Single-residue swaps in a minibinder against receptor-type tyrosine-protein phosphatase S

The starting design is an 86-residue helical minibinder that sets two helices against a fibronectin type-III domain of human receptor-type tyrosine-protein phosphatase S. All structures and outcomes here come from computation, not from measurement.

Target sequence: APGTPMVTENTATSITITWDSGNPDPVSYYVIEYKSKSQDGPYQIKEDITTTRYSIGGLSPNSEYEIWVSAVNSIGQGPPSESVVTRTGEQ

Starting design: SSSSSEQEEQEKLRRRYGPYFAWQFELIIAAEAVAASGSGGLSSKEVEYLRRKAALARKNIEKLRQMPELRPLVEEVRREAERAAQ

Predicted complex (target, then binder):
Amino acid sequence: APGTPMVTENTATSITITWDSGNPDPVSYYVIEYKSKSQDGPYQIKEDITTTRYSIGGLSPNSEYEIWVSAVNSIGQGPPSESVVTRTGEQ
Amino acid sequence: SSSSSEQEEQEKLRRRYGPYFAWQFELIIAAEAVAASGSGGLSSKEVEYLRRKAALARKNIEKLRQMPELRPLVEEVRREAERAAQ
Repeated sequence: APGTPMVTENTATSITITWDSGNPDPVSYYVIEYKSKSQDGPYQIKEDITTTRYSIGGLSPNSEYEIWVSAVNSIGQGPPSESVVTRTGEQ
Repeated sequence: SSSSSEQEEQEKLRRRYGPYFAWQFELIIAAEAVAASGSGGLSSKEVEYLRRKAALARKNIEKLRQMPELRPLVEEVRREAERAAQ
């Protein structure tokens, strides 16, 4: 599993995270899953992430989100990281 | 090559790939449980996501099962996952 994501920047509509691969084998891409805890929203998924840093945009202001990262390599998708919970800024 | 050398290679494969196989079998087992007894509190979008991930996992496991060097590990992890689900 990747390391627990670290929040490096929040705006009113975005959350930027970084993480470690947590795996010595090459990772083909990452999958980021997240959901709003404040609005009890559905899971959202970003796939094909080839970096270890990503900015999730289009988020609601002043809202709490829970975020996970999974690695995908040549043998498929692995277990998700532990989650991080953070809150977007106010407008 | 010696038995010791073969065991070292199998341990390396287990350490590197075991968690990936375990997760993929967990997805498959979870999808089968939902099909057998209903959503269990999951939304329809969550069920659809689970089924899609399980289908990809099944396809991937089928391919990997055809590789002789990985087949023993795949079957070992499958048995462990099924036992844990009981």

Binder helix 1 lies along the target loop running from Ser74 to Pro80. Its Tyr17, Tyr20, Phe21 and Gln24 gather around target Ile75, Trp23 covers the end of the loop, and Arg16 forms a salt bridge with target Asp25. Helix 2 reaches Ile75 through Asn60 and Leu64, while its Lys45, Glu46 and Tyr49 meet target Pro42, Tyr43 and Glu33, respectively. Each variant makes one swap in the current lead, which is initially this design.

1. With Y49R introduced, the predicted affinity for the target falls sharply. Binder Tyr49, on helix 2, rests against the target strand residue Glu33 and hydrogen bonds to it. Arginine could in principle pair with that acid, but the variant cannot be placed reliably on the target, suggesting that opposite charge alone does not replace the phenol ring.

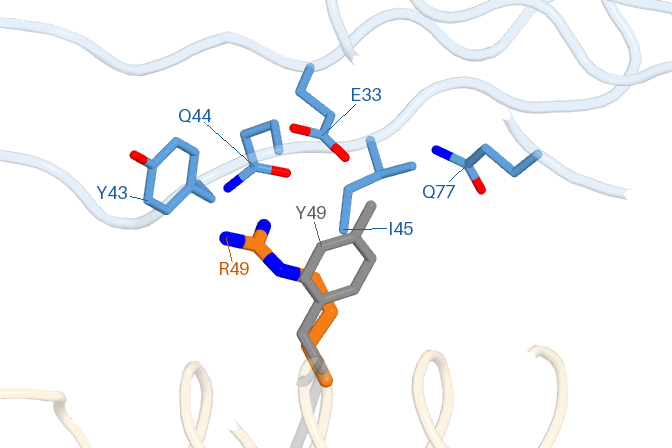
Y49R laid onto the earlier design's pose, with the old side chain gray, the new one orange and target residues, including Glu33 and Tyr43, blue. Here and below, any dashes link polar atoms that lie close in one sampled model; the discussion ignores those that don't recur across predictions.

2. The binder carrying Y20K is predicted to underperform the current lead by a wide margin. Tyr20, on helix 1, lies across target Asn73, Ile75, Gln77 and Gly78. Lysine yields no dependable model of the complex, perhaps because a thin, charged chain cannot cover that surface as a ring does.

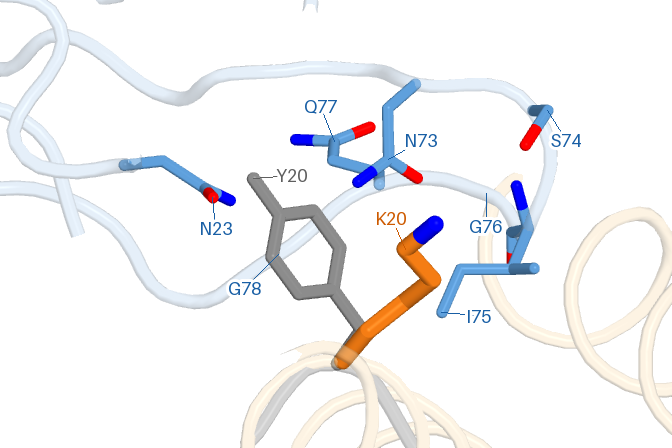
Y20K laid onto the earlier pose, beside target Asn73, Ile75, Gln77 and Gly78.

3. Carrying W23H, the modelled complex appears far less stable than the current lead. Binder Trp23 covers target Gly78, Pro79 and Pro80, and proline rings stack well on aromatic faces. Histidine, smaller and more polar, probably offers too little of that face, although its contacts are uncertain because no reliable binding mode emerges.

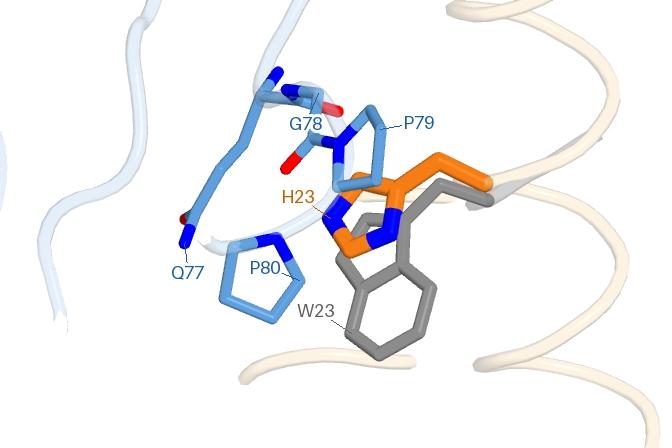
W23H laid onto the earlier pose, beside target Gly78, Pro79 and Pro80.

4. With P19R in place, predicted binding falls steeply. Pro19, in binder helix 1, only grazes target Pro79, and the arginine variant has no well-defined placement. So slight a contact does not explain the loss; proline may instead help shape the local backbone.

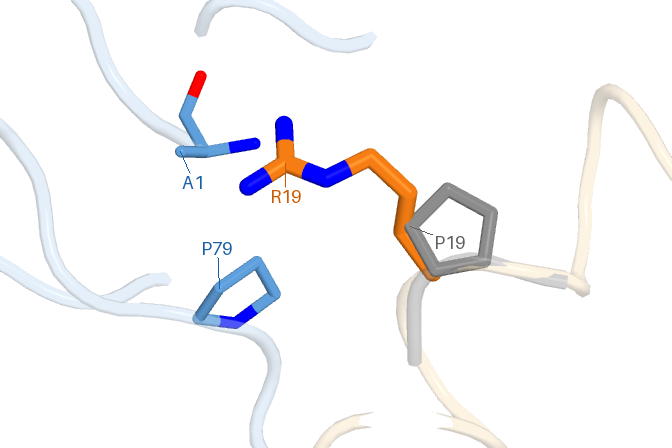
P19R laid onto the earlier pose, near target Ala1 and Pro79.

5. With W23V introduced, the computed affinity drops far below that of the current lead. Short, branched valine is unlikely to span target Gly78 to Pro80 as the indole does, and the complex is no longer modelled with confidence. Together with the histidine result, this points to a need for a broad ring.

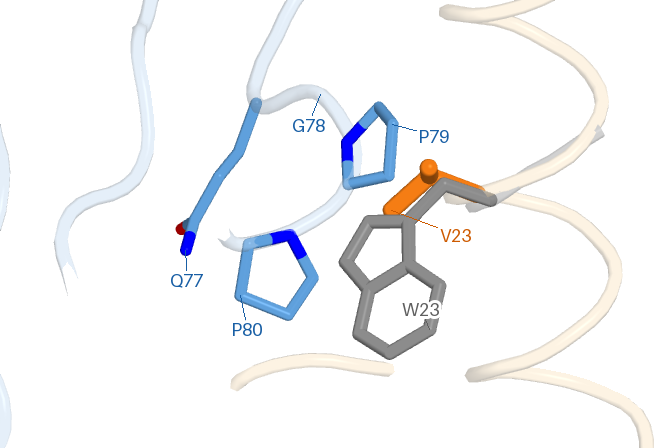
W23V laid onto the earlier pose, beside target Gly78, Pro79 and Pro80.

6. The Y17W variant is predicted to bind much more weakly than the current lead. Binder Tyr17 leans on target Ile75, whereas tryptophan leaves the binder's position unresolved. Both residues are aromatic, so the extra bulk or the missing hydroxyl may be responsible.

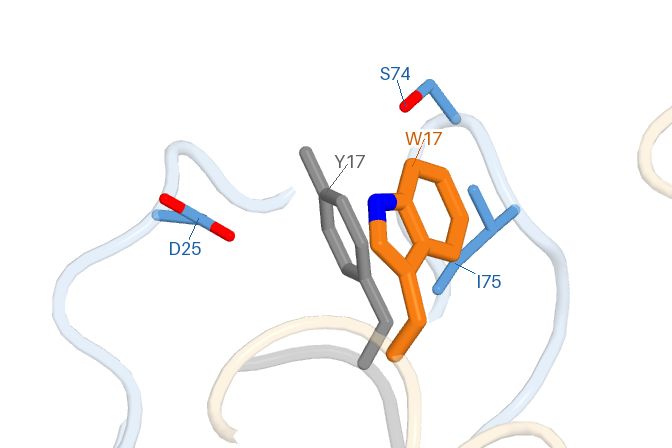
Y17W laid onto the earlier pose, near target Asp25, Ser74 and Ile75.

7. Carrying K45S, the modelled complex appears more stable than the current lead. Lys45, on helix 2, touches target Pro42, while serine keeps no consistent contact. A long, positively charged chain may cost more here than its contact returns. K45S is carried forward.

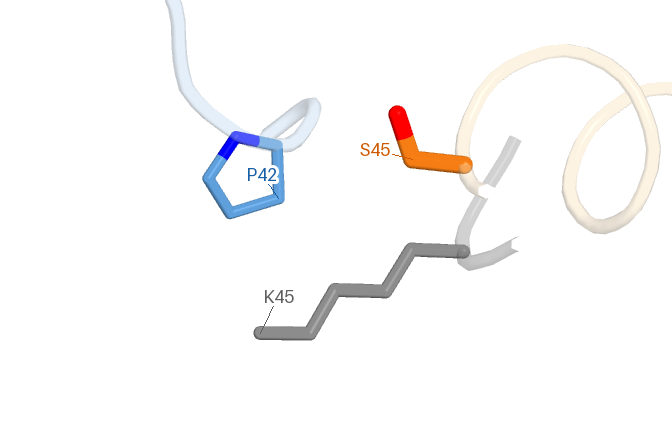
K45S beside target Pro42.

8. With P19F in place, predicted binding falls. The light touch of binder Pro19 on target Pro79 gives way to a complex too uncertain to interpret. That both a charged and an aromatic replacement lose ground fits a role for proline's compact shape or constrained backbone.

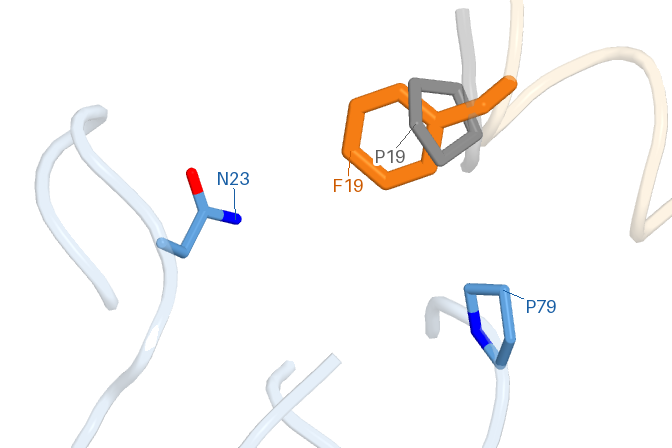
P19F near target Asn23 and Pro79.

9. With Q24N introduced, the expected affinity declines. In the current lead, binder Gln24 hydrogen bonds to the backbone of target Ile75 and Gln77. Asparagine, one methylene shorter, only brushes Gln77 and seems to lack the necessary reach. Binder Tyr20 gains a hydrogen bond to target Asn73, but Trp23 loses its bond to the target backbone at Gly78.

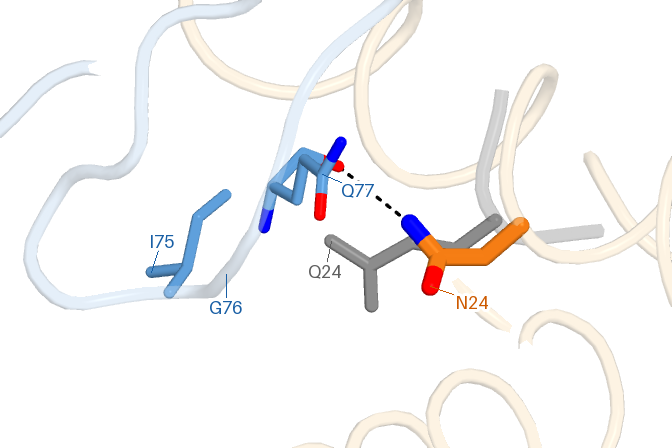
Q24N beside target Ile75, Gly76 and Gln77.

10. The binder carrying R16W roughly matches the current lead in predicted binding. On helix 1, the salt bridge from Arg16 to target Asp25 is exchanged for tryptophan contact with Asp25 and Pro26, and binder Gln24 loses its bond to the target's Ile75 backbone. The new packing may offset the polar losses. The swap is not kept.

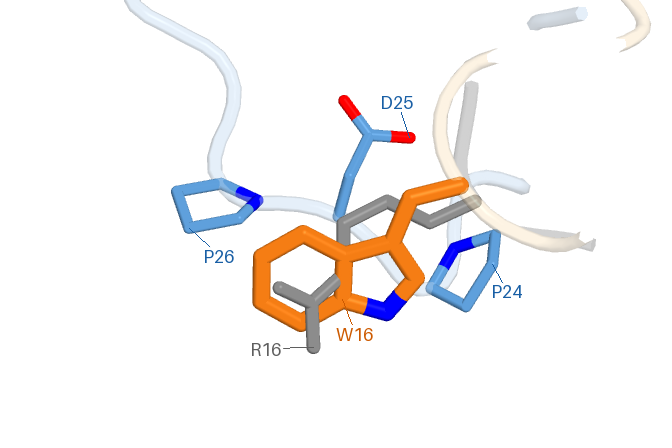
R16W beside target Pro24, Asp25 and Pro26.

11. Carrying L64A, the modelled complex appears far more stable than the current lead. Leu64, on helix 2, presses on target Ile75. Alanine makes no lasting target contact, but binder Asn60 now settles against Ile75, suggesting that leucine crowds the site and hinders a closer fit. L64A joins K45S in the lead.

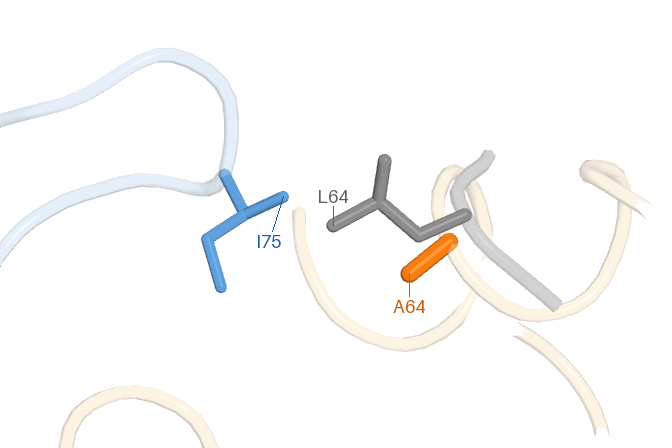
L64A beside target Ile75.

12. With S45W in place, predicted binding stays about level. In the current lead, binder Ser45 skims target Asp40, Gly41 and Tyr43. Tryptophan hydrogen bonds to Asp40 and lies against Gly41, Pro42 and Tyr43, yet added contact in this region apparently earns little. Serine stays.

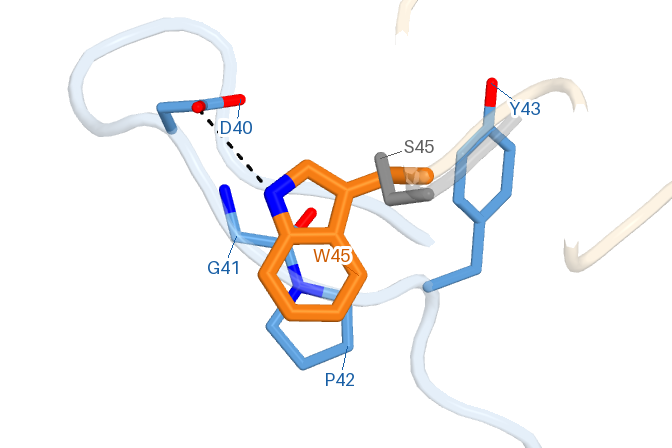
S45W beside target Asp40, Gly41, Pro42 and Tyr43.

13. With Y20S introduced, the computed affinity falls sharply. Binder Tyr20 spans target Ala71, Asn73, Ile75, Gln77 and Gly78 in the current lead, whereas serine reaches only Ile75. Binder Trp23 and Gln24 also lose hydrogen bonds to the target backbone at Gly78 and Gln77, respectively, so the ring probably helps seat its neighbours.

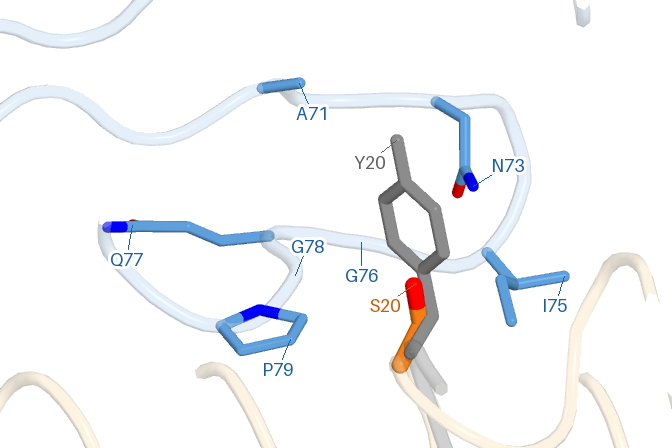
Y20S among target Ala71, Asn73, Ile75, Gln77 and Gly78.

14. The F21E variant underperforms the current lead in predicted binding. Like phenylalanine, glutamate at this helix 1 position contacts target Ile75, and binder Lys63 gains a hydrogen bond to the backbone of target Ser74. The likely penalty is the partial burial of a carboxylate against a hydrocarbon side chain.

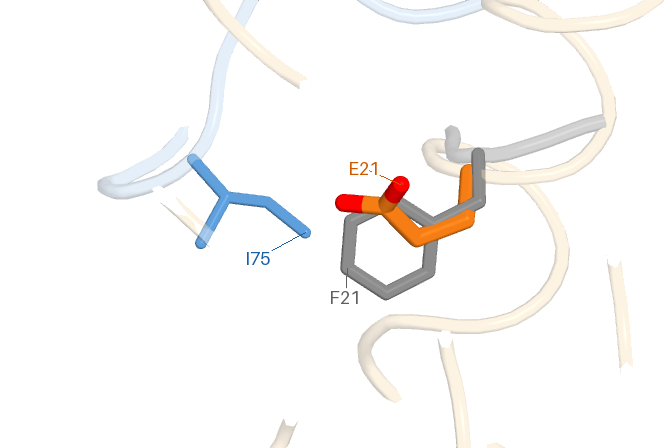
F21E beside target Ile75.

15. Carrying Y20N, the modelled complex appears much less stable than the current lead. Asparagine hydrogen bonds to target Asn73 and the Gly76 backbone and still touches Ile75 and Gly78, but gives up tyrosine's contacts with Ala71 and Gln77. The new polar bonds seem a poor exchange for the ring's surface.

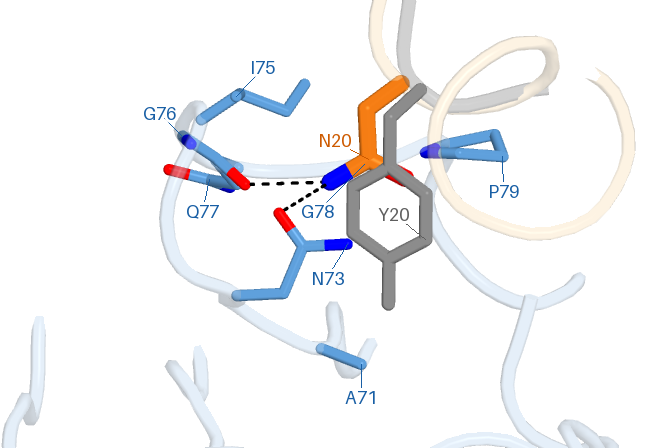
Y20N among target Asn73, Ile75, Gly76 and Gly78.

16. With S45D in place, predicted binding holds roughly steady, and serine is retained. Aspartate rests on target Gly41 and Pro42, where serine makes only glancing contact nearby. Since serine, tryptophan and aspartate fare alike, the gain from K45S plausibly comes from removing lysine.

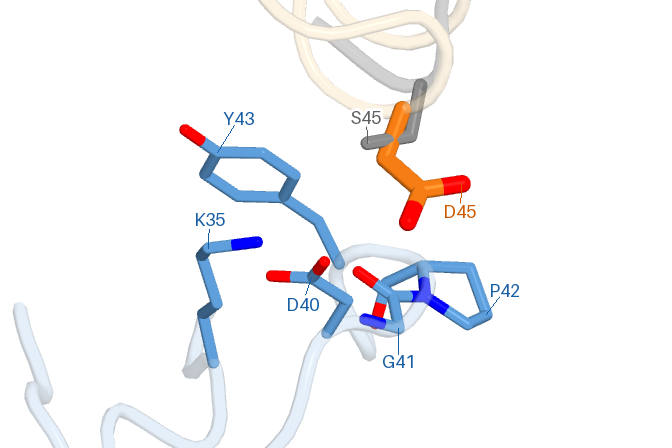
S45D near target Lys35, Asp40, Gly41, Pro42 and Tyr43.

17. With F21I introduced, the predicted affinity rises. Isoleucine keeps phenylalanine's contact with target Ile75, and binder Lys63 gains a hydrogen bond to the backbone of target Ser74. Binder Tyr20 loses contact with target Gln77, and binder Gln24 its bond to the Ile75 backbone. Because the Lys63 bond also appears with F21E, a compact, nonpolar fit against Ile75 is the likelier explanation. F21I is carried forward.

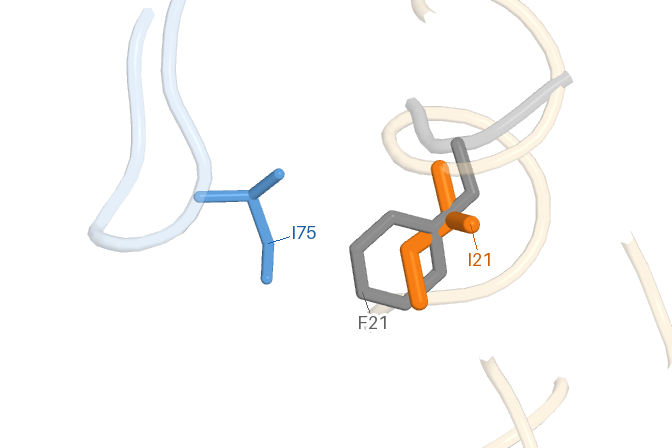
F21I beside target Ile75.

18. The binder carrying Y20R is predicted to fall far short of the current lead. Arginine retains tyrosine's contacts with target Asn73, Ile75 and Gly78, adds Gln77, and hydrogen bonds to Asn73 and the backbone of Ala71 and Gly76. These contacts do not explain the loss, which may reflect the cost of confining a flexible, charged chain in place of a rigid ring.

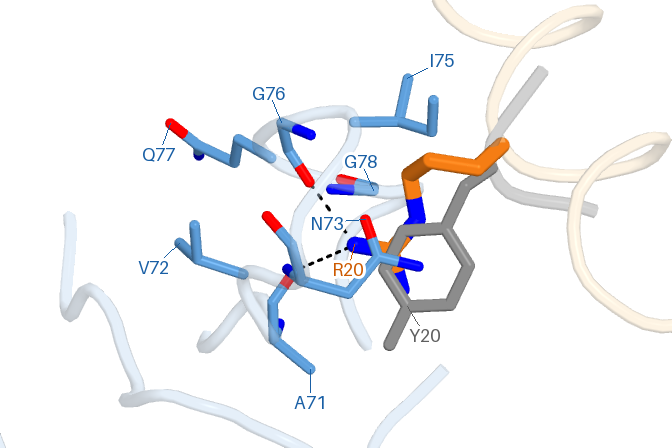
Y20R among target Ala71, Asn73 and Ile75 to Gly78.

The best design overall is variant 17, which combines K45S, L64A and F21I. It is predicted to bind far better than the starting design, and its interface is modelled with confidence.

Final design: SSSSSEQEEQEKLRRRYGPYIAWQFELIIAAEAVAASGSGGLSSSEVEYLRRKAALARKNIEKARQMPELRPLVEEVRREAERAAQ

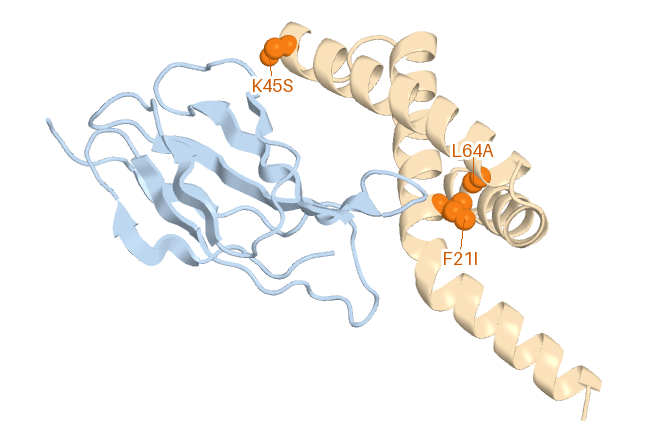
The final complex, with the target pale blue, the binder pale orange and the side chains that differ from the start as orange spheres.

The predictions favor a binder that covers the target's Ser74 to Pro80 loop with aromatic and nonpolar side chains. On helix 1, that means tyrosine at 20, a broad tryptophan ring at 23 over the target prolines, and glutamine at 24, long enough to reach the loop backbone. Proline is preferred at 19, as is Tyr49 on helix 2 against target Glu33. Around target Ile75, fit appears to matter more than bulk: tyrosine is favored over tryptophan at binder position 17, isoleucine over phenylalanine at 21, and alanine over leucine at 64.

Binder positions 16 and 45 are more permissive, the former accepting arginine or tryptophan and the latter serine, tryptophan or aspartate. The predictions argue against lysine at 45, a negative charge at 21, smaller side chains at 23 or 24, and trading the rings at 20 or 49 for polar or charged residues, even where the replacement adds hydrogen bonds.